# Mutating a minibinder against a bacterial MOSC domain-containing protein

The target was a bacterial MOSC domain-containing protein, or possibly one domain of it. Its binding site combined a tryptophan and phenylalanine pair, a loop rich in proline and glycine, and several charged side chains.

Target sequence: MRRIPLTPETEALAHRLVWFETPDEALSDPVRFVAYALARATHEDMNVLRRFLTGDDFREALDGAPPGIIDARSWAYWNSKFGRYPAPPMPARRFG

Starting binder, 66 residues: SKIEKLIKEVQELIEELGFKLSSMSKKMKKQYLELLNAFDNLLDSGKPTERRIEYLYKNAKKIAAQ

The two are predicted to dock like this:
Amino acid sequence: MRRIPLTPETEALAHRLVWFETPDEALSDPVRFVAYALARATHEDMNVLRRFLTGDDFREALDGAPPGIIDARSWAYWNSKFGRYPAPPMPARRFG
Amino acid sequence: SKIEKLIKEVQELIEELGFKLSSMSKKMKKQYLELLNAFDNLLDSGKPTERRIEYLYKNAKKIAAQ
Repeated sequence: MRRIPLTPETEALAHRLVWFETPDEALSDPVRFVAYALARATHEDMNVLRRFLTGDDFREALDGAPPGIIDARSWAYWNSKFGRYPAPPMPARRFG
Repeated sequence: SKIEKLIKEVQELIEELGFKLSSMSKKMKKQYLELLNAFDNLLDSGKPTERRIEYLYKNAKKIAAQ
């Protein structure tokens, strides 16, 4: 996973996508950050991310998403877009 | 420890908010559930820092003030 630099534009993006973290914390884990984007980003938000990330980076975030971030509709959409039929199981919290 | 005390405070506030779930707006419920999931993931990561816990606490208090 490539890093996303902290700029005024990516700071604003972080505030839109991950309102409960500081931008530096949100961007410090790019797999988790992009997982939020797969669930929530607008077309314009995705255009910002595509300046820094490739399709392989988006696939990595889908595969590494922590539980509860990507909703079922977004999960089905992105797995279908990456040619996965049927979609694999959604990540689940298995341990305390 | 200080981190363990902060975690307990966040847990108590989240539990208190949970009792008010039926009175929350749709937007507030979504924010509450997102915050709860983020807190659970933070604890599961094994990397809960004082700074990260305090920021979650601050945001939980913002929900409570609505």

The binder's helix 2 ran from target Trp19 and Phe20 past the Pro67 loop to Arg93, while helix 3 lay along the target stretch from Trp19 to Glu25. All structures and outcomes here were computational predictions, and none was measured in an experiment.

## Round 1: Asn37Ile, Asp40Gln and Asn41Val

On binder helix 2, Asn37 and Asn41 each hydrogen-bonded to the target's Pro67 backbone and Arg93, while Asp40 rested against that arginine. With all three replaced, the model rated binding far less likely, and the starting design stayed. The variant had no reliable placement. Isoleucine and valine side chains cannot form hydrogen bonds, which may explain the loss.

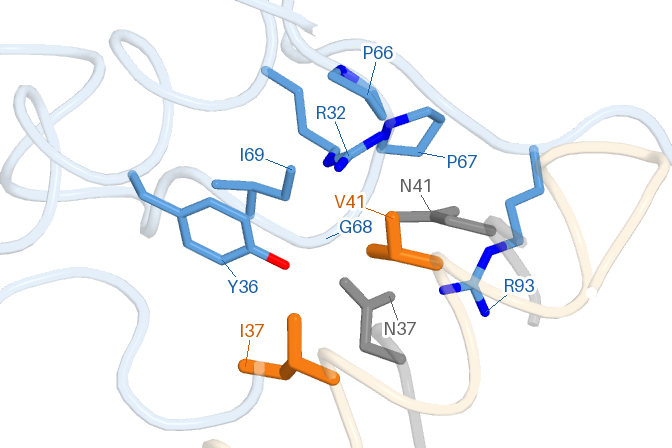
Asn41Val and Asn37Ile, with old side chains in gray, new ones in orange, and target residues including Pro67, Gly68 and Arg93 in blue. The close-ups each come from a single predicted structure, whose polar contacts are dashed; the discussion ignores those that don't recur across predictions.

## Round 2: Glu34Gln and Asp44Val

Binder Glu34 formed a salt bridge with target Arg40 and a hydrogen bond to Trp19, while binder Asp44 paired with target Arg93. Neutralizing both made predicted binding much less likely, and the mutations were dropped. No dependable complex emerged, perhaps because the two charge pairs had anchored helix 2.

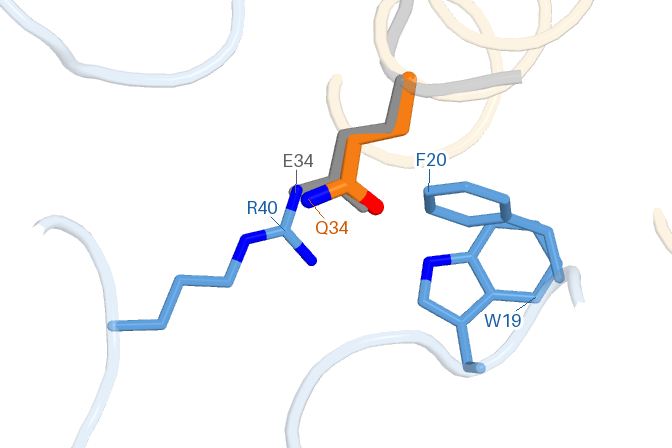
Glu34Gln, overlaid on the earlier design's pose, near target Trp19, Phe20 and Arg40.

## Round 3: Leu36Lys and Asp44Glu

Leu36, on binder helix 2, had no consistent target contact, whereas Asp44 held the salt bridge to target Arg93. This variant was far more likely to bind, by the model, and became the running best. Glu44 kept the bridge and also packed against the arginine, while Lys36 stayed off the target. Glutamate's extra methylene plausibly gave the charge better reach, though neither mutation was tested alone.

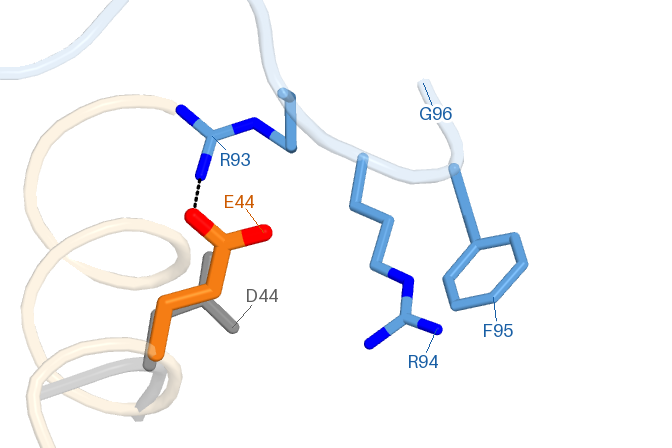
Asp44Glu beside target Arg93, Arg94 and Phe95.

## Round 4: Ile14Phe and Tyr55Ile

Binder Ile14 sat on helix 1 without a lasting target contact, and Tyr55 on helix 3 lay against target Phe20, Glu21 and Thr22. The modelled chance of binding rose, and both mutations were carried forward.

Phe14 also stayed off the target, and Ile55 only grazed target Phe20 and Glu21. Binder Asn59 gained packing and a backbone hydrogen bond at target Phe20, while binder Glu34 lost its packing on target Arg40. A smaller residue at 55 may have let helix 3 settle differently, but Phe14 could also have acted through the fold.

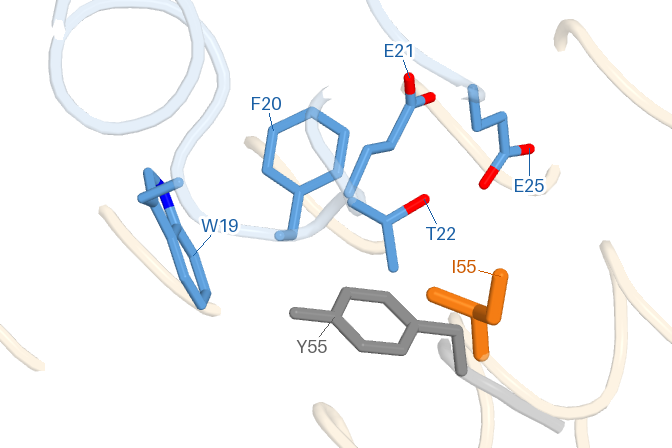
Tyr55Ile facing target Phe20, Glu21 and Thr22.

## Round 5: Leu35Tyr and Glu44Gln

Binder Leu35 nestled against target Trp19 and Phe20, and binder Glu44 paired with target Arg93. The variant came out far less likely to bind in the model and was discarded. Its position on the target was uncertain. Tyrosine may have crowded the aromatic pair, and glutamine kept glutamate's length without the charge needed for a salt bridge.

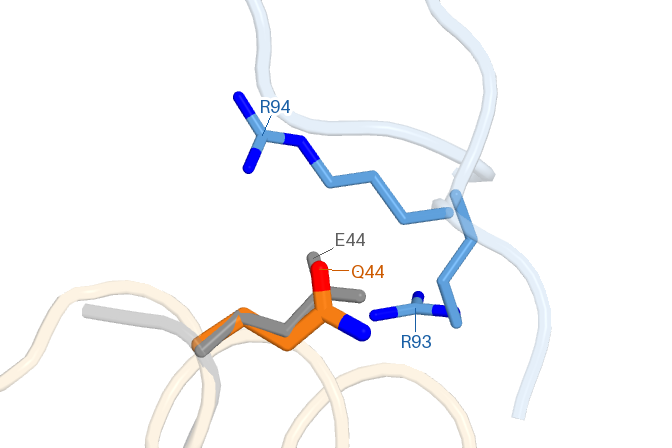
Glu44Gln, superimposed on the earlier design's pose, with target Arg93 and Arg94.

## Round 6: Lys29Tyr and Asn59Gln

Lys29 on binder helix 2 had no regular target partner, while Asn59 touched target Trp19 and Phe20 and hydrogen-bonded to the latter's backbone. Predicted binding was about as likely as before, so the running best stood.

Tyr29 found no partner either, and Gln59 kept the packing without the hydrogen bond. New contacts, from binder Asn41 to target Pro66 and from binder Ile55 to target Glu21 and Glu25, may have offset that loss.

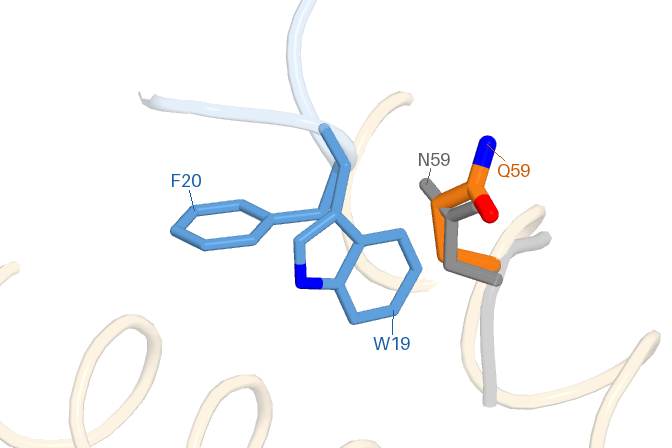
Asn59Gln next to target Trp19 and Phe20.

## Round 7: Asn37Glu and Leu56Ser

Binder Asn37 hydrogen-bonded to target Arg93 and the backbone of Pro67 and Gly68, while Leu56 on binder helix 3 just brushed target Phe20. The model judged the mutant much less likely to bind, and it was set aside. No trustworthy pose was found. Glutamate cannot donate hydrogen bonds to backbone carbonyls as asparagine does, and serine may have weakened the binder's own packing.

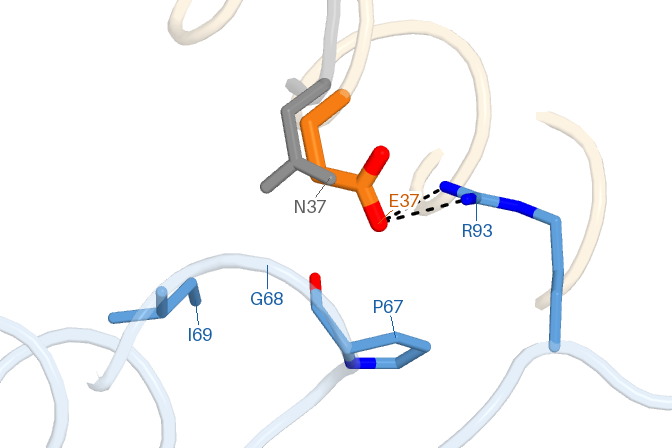
Asn37Glu by target Pro67, Gly68, Ile69 and Arg93.

## Round 8: Asn41Glu and Asn59Met

Both binder asparagines hydrogen-bonded to target backbone, Asn41 at Pro67 and Asn59 at Phe20. The computed likelihood of binding fell sharply, leaving the running best unchanged. The model could not place this variant with confidence. Since position 59 had given up its hydrogen bond without a net penalty in round 6, Asn41Glu was the stronger suspect.

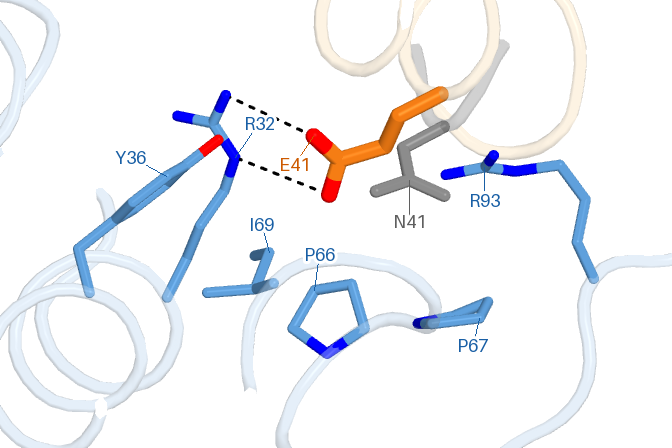
Asn41Glu among target Arg32, Tyr36, Pro67 and Arg93.

## Round 9: Asn41Val, Glu44Asp and Arg52Ala

Binder Asn41 linked target Pro67 and Arg93, and binder Glu44 paired with the same arginine. On helix 3, Arg52 formed a salt bridge with target Glu25, close to the like charge of target Arg32. The triple mutant was far less likely to bind, according to the model, and was not kept.

Val41 packed against target Pro66 and Ile69, but Asp44 and Ala52 made only glancing contacts, and binder Asn37 lost its bond to target Pro67. The added hydrophobic contact apparently could not replace the lost salt bridges and hydrogen bonds.

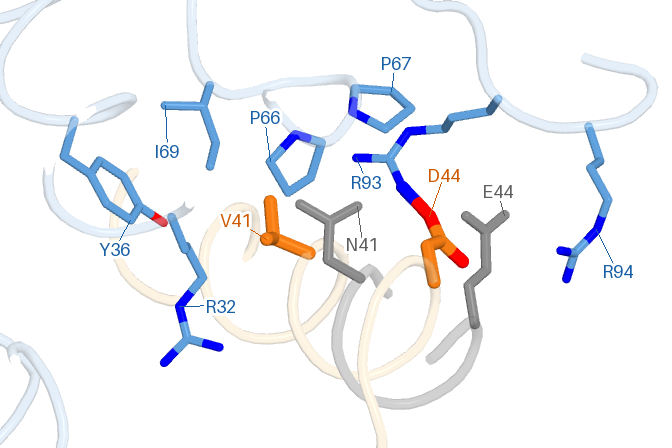
Asn41Val and Glu44Asp with target Pro66, Ile69, Arg93 and Arg94.

## Round 10: Phe19Lys, Lys29Glu and Asn59Tyr

The binder's Phe19 (helix 1) and Lys29 had no persistent target contacts, and its Asn59 sat against target Trp19 and Phe20. Binding became more likely in the model, making this the running best.

Lys19 and Glu29 stayed off the interface, while Tyr59 packed on both target aromatics without the backbone hydrogen bond. A broad ring probably suited those flat side chains, although the other two mutations may have contributed.

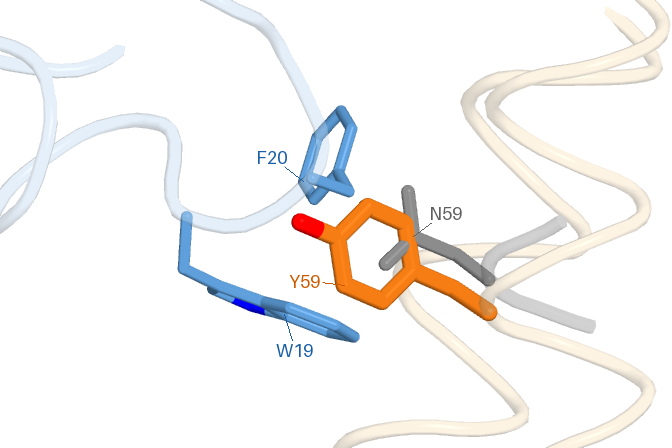
Asn59Tyr against target Trp19 and Phe20.

## Round 11: Arg52Lys and Ile55Tyr

Binder Arg52 paired with target Glu25, and binder Ile55 lightly touched target Phe20, Thr22 and Glu25. The model found this version less likely to bind, so neither mutation stayed. Tyr55 regained its original packing, but Lys52 hardly reached the glutamate. The lost salt bridge suggested that positive charge alone was not enough, though the returning tyrosine may also have cost something, consistent with round 4.

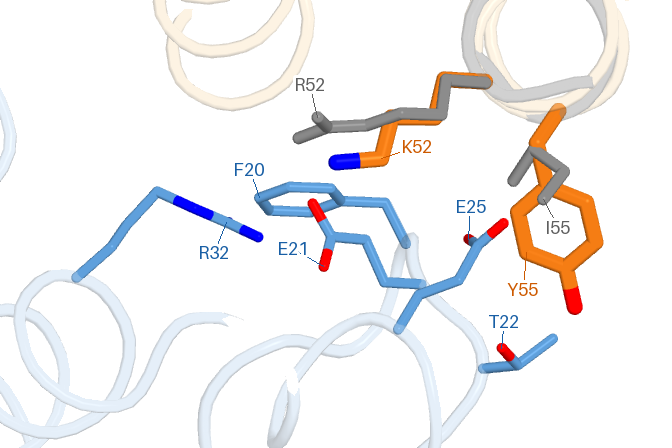
Ile55Tyr and Arg52Lys near target Phe20, Glu21, Thr22 and Glu25.

## Round 12: Glu34Leu and Asn37Phe

Binder Glu34 engaged target Trp19 and Arg40, while binder Asn37 bonded to the target's Pro67 loop and Arg93. Making both hydrophobic left the design far less likely to bind, by the model, and it was rejected. There was no reliable pose to inspect, but neither new side chain could have supplied the old polar bonds.

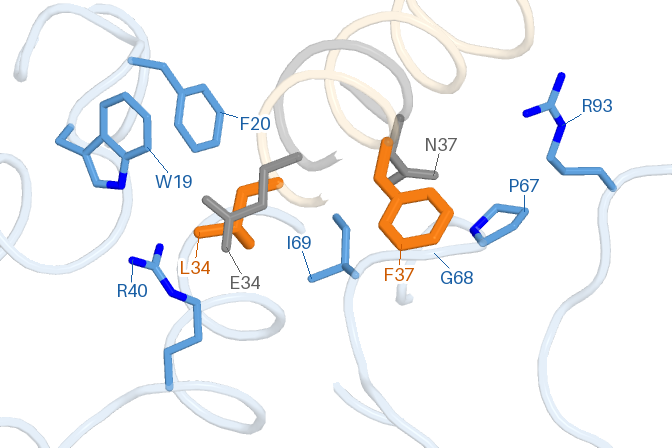
Asn37Phe and Glu34Leu with target Trp19, Arg40, Pro67 and Arg93.

## Round 13: Glu34Tyr, Ala38Ile and Asn41Asp

Binder Ala38 touched target Phe20, between Glu34's salt bridge to target Arg40 and Asn41's bonds to target Pro67 and Arg93. The predicted chance of binding dropped steeply, and the running best held.

The binder shifted on the target. Tyr34 contacted target Trp19 and Arg40 without a salt bridge, Ile38 covered the aromatic pair, and Asp41 bonded to target Arg32 and Tyr36. Binder Gln31, Leu35 and Asn37 each lost a contact, so the new interactions seemingly came at the expense of a better alignment.

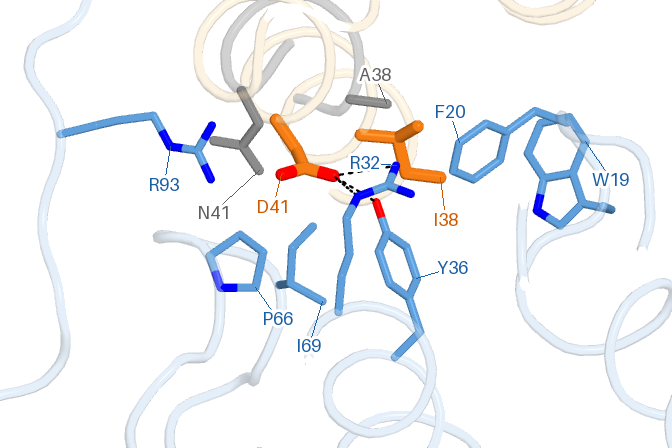
Asn41Asp and Ala38Ile amid target Trp19, Phe20, Arg32 and Tyr36.

## Round 14: Arg52Trp, Ile55Lys and Tyr59Leu

Along binder helix 3, Arg52 paired with target Glu25, Ile55 skimmed the surface, and Tyr59 covered the target's aromatic pair. Modelled binding was much less likely with these replacements, and none was retained.

Trp52 leaned on target Glu21, Leu59 kept the aromatic contacts, and binder Lys55 and Arg51 both paired with target Glu25. Over on helix 2, Glu44 lost its bridge to target Arg93, which may have outweighed the new charge pairs.

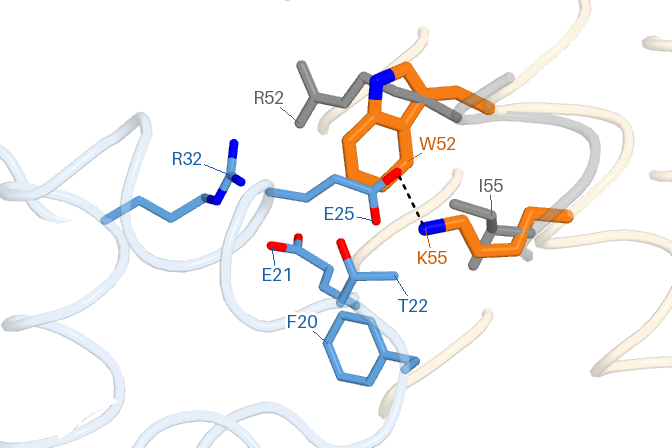
Arg52Trp and Ile55Lys near target Glu21, Glu25 and Arg32.

## Round 15: Glu34Trp and Asp40Glu

Binder Glu34 bonded to target Trp19 and Arg40, and binder Asp40 lay against target Arg93. By the model, this variant was far less likely to bind, and it was dropped. Its placement was unresolved. Losing the acid at 34 seemed the likelier cause, as every variant lacking it fared badly, though always alongside other mutations.

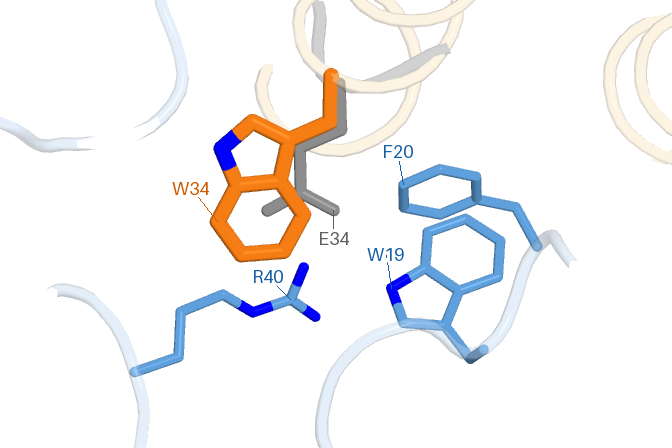
Glu34Trp beside target Trp19, Phe20 and Arg40.

## Round 16: Asn41Ala and Arg52His

Binder Asn41 hydrogen-bonded to target Pro67 and Arg93, while binder Arg52 held target Glu25. The prediction made binding far less likely, so the running best remained. No convincing complex was produced. Alanine lacks the amide, and histidine is shorter than arginine and mostly neutral, so both helices probably lost an anchor.

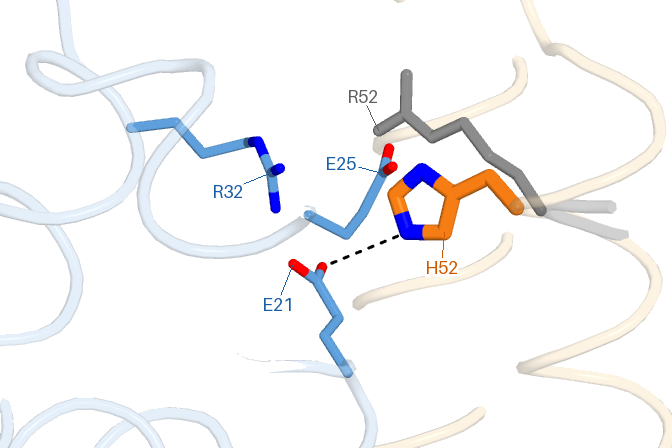
Arg52His with target Glu21, Glu25 and Arg32.

## The final design and what the predictions favored

The best design overall came from round 10 and carried Ile14Phe, Phe19Lys, Lys29Glu, Leu36Lys, Asp44Glu, Tyr55Ile and Asn59Tyr. By the model, it was far more likely to bind than the starting design.

Final sequence: SKIEKLIKEVQELFEELGKKLSSMSKKMEKQYLELKNAFDNLLESGKPTERRIEILYKYAKKIAAQ

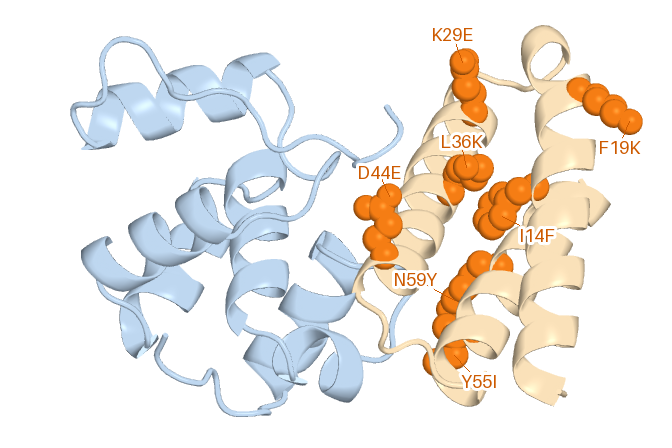
The final complex, with the target in pale blue, the binder in pale orange, and side chains that differ from the start as orange spheres.

Because mutations always came in groups, the preferences at single positions were inferences. The predictions favored a polar face on binder helix 2, with Glu34 for target Arg40 and Trp19, Glu44 for target Arg93, and the amides of Asn37 and Asn41 for the target's Pro67 loop and Arg93. On helix 3, they favored Arg52 opposite target Glu25, and isoleucine over tyrosine at 55. Binder Gln31, Leu35, Ala38 and Tyr59 together covered the target's aromatic pair.

The predictions disfavored variants that neutralized Glu34 or Glu44, made Asn37 or Asn41 hydrophobic or acidic, replaced Arg52, or added bulk at binder positions 35 or 38.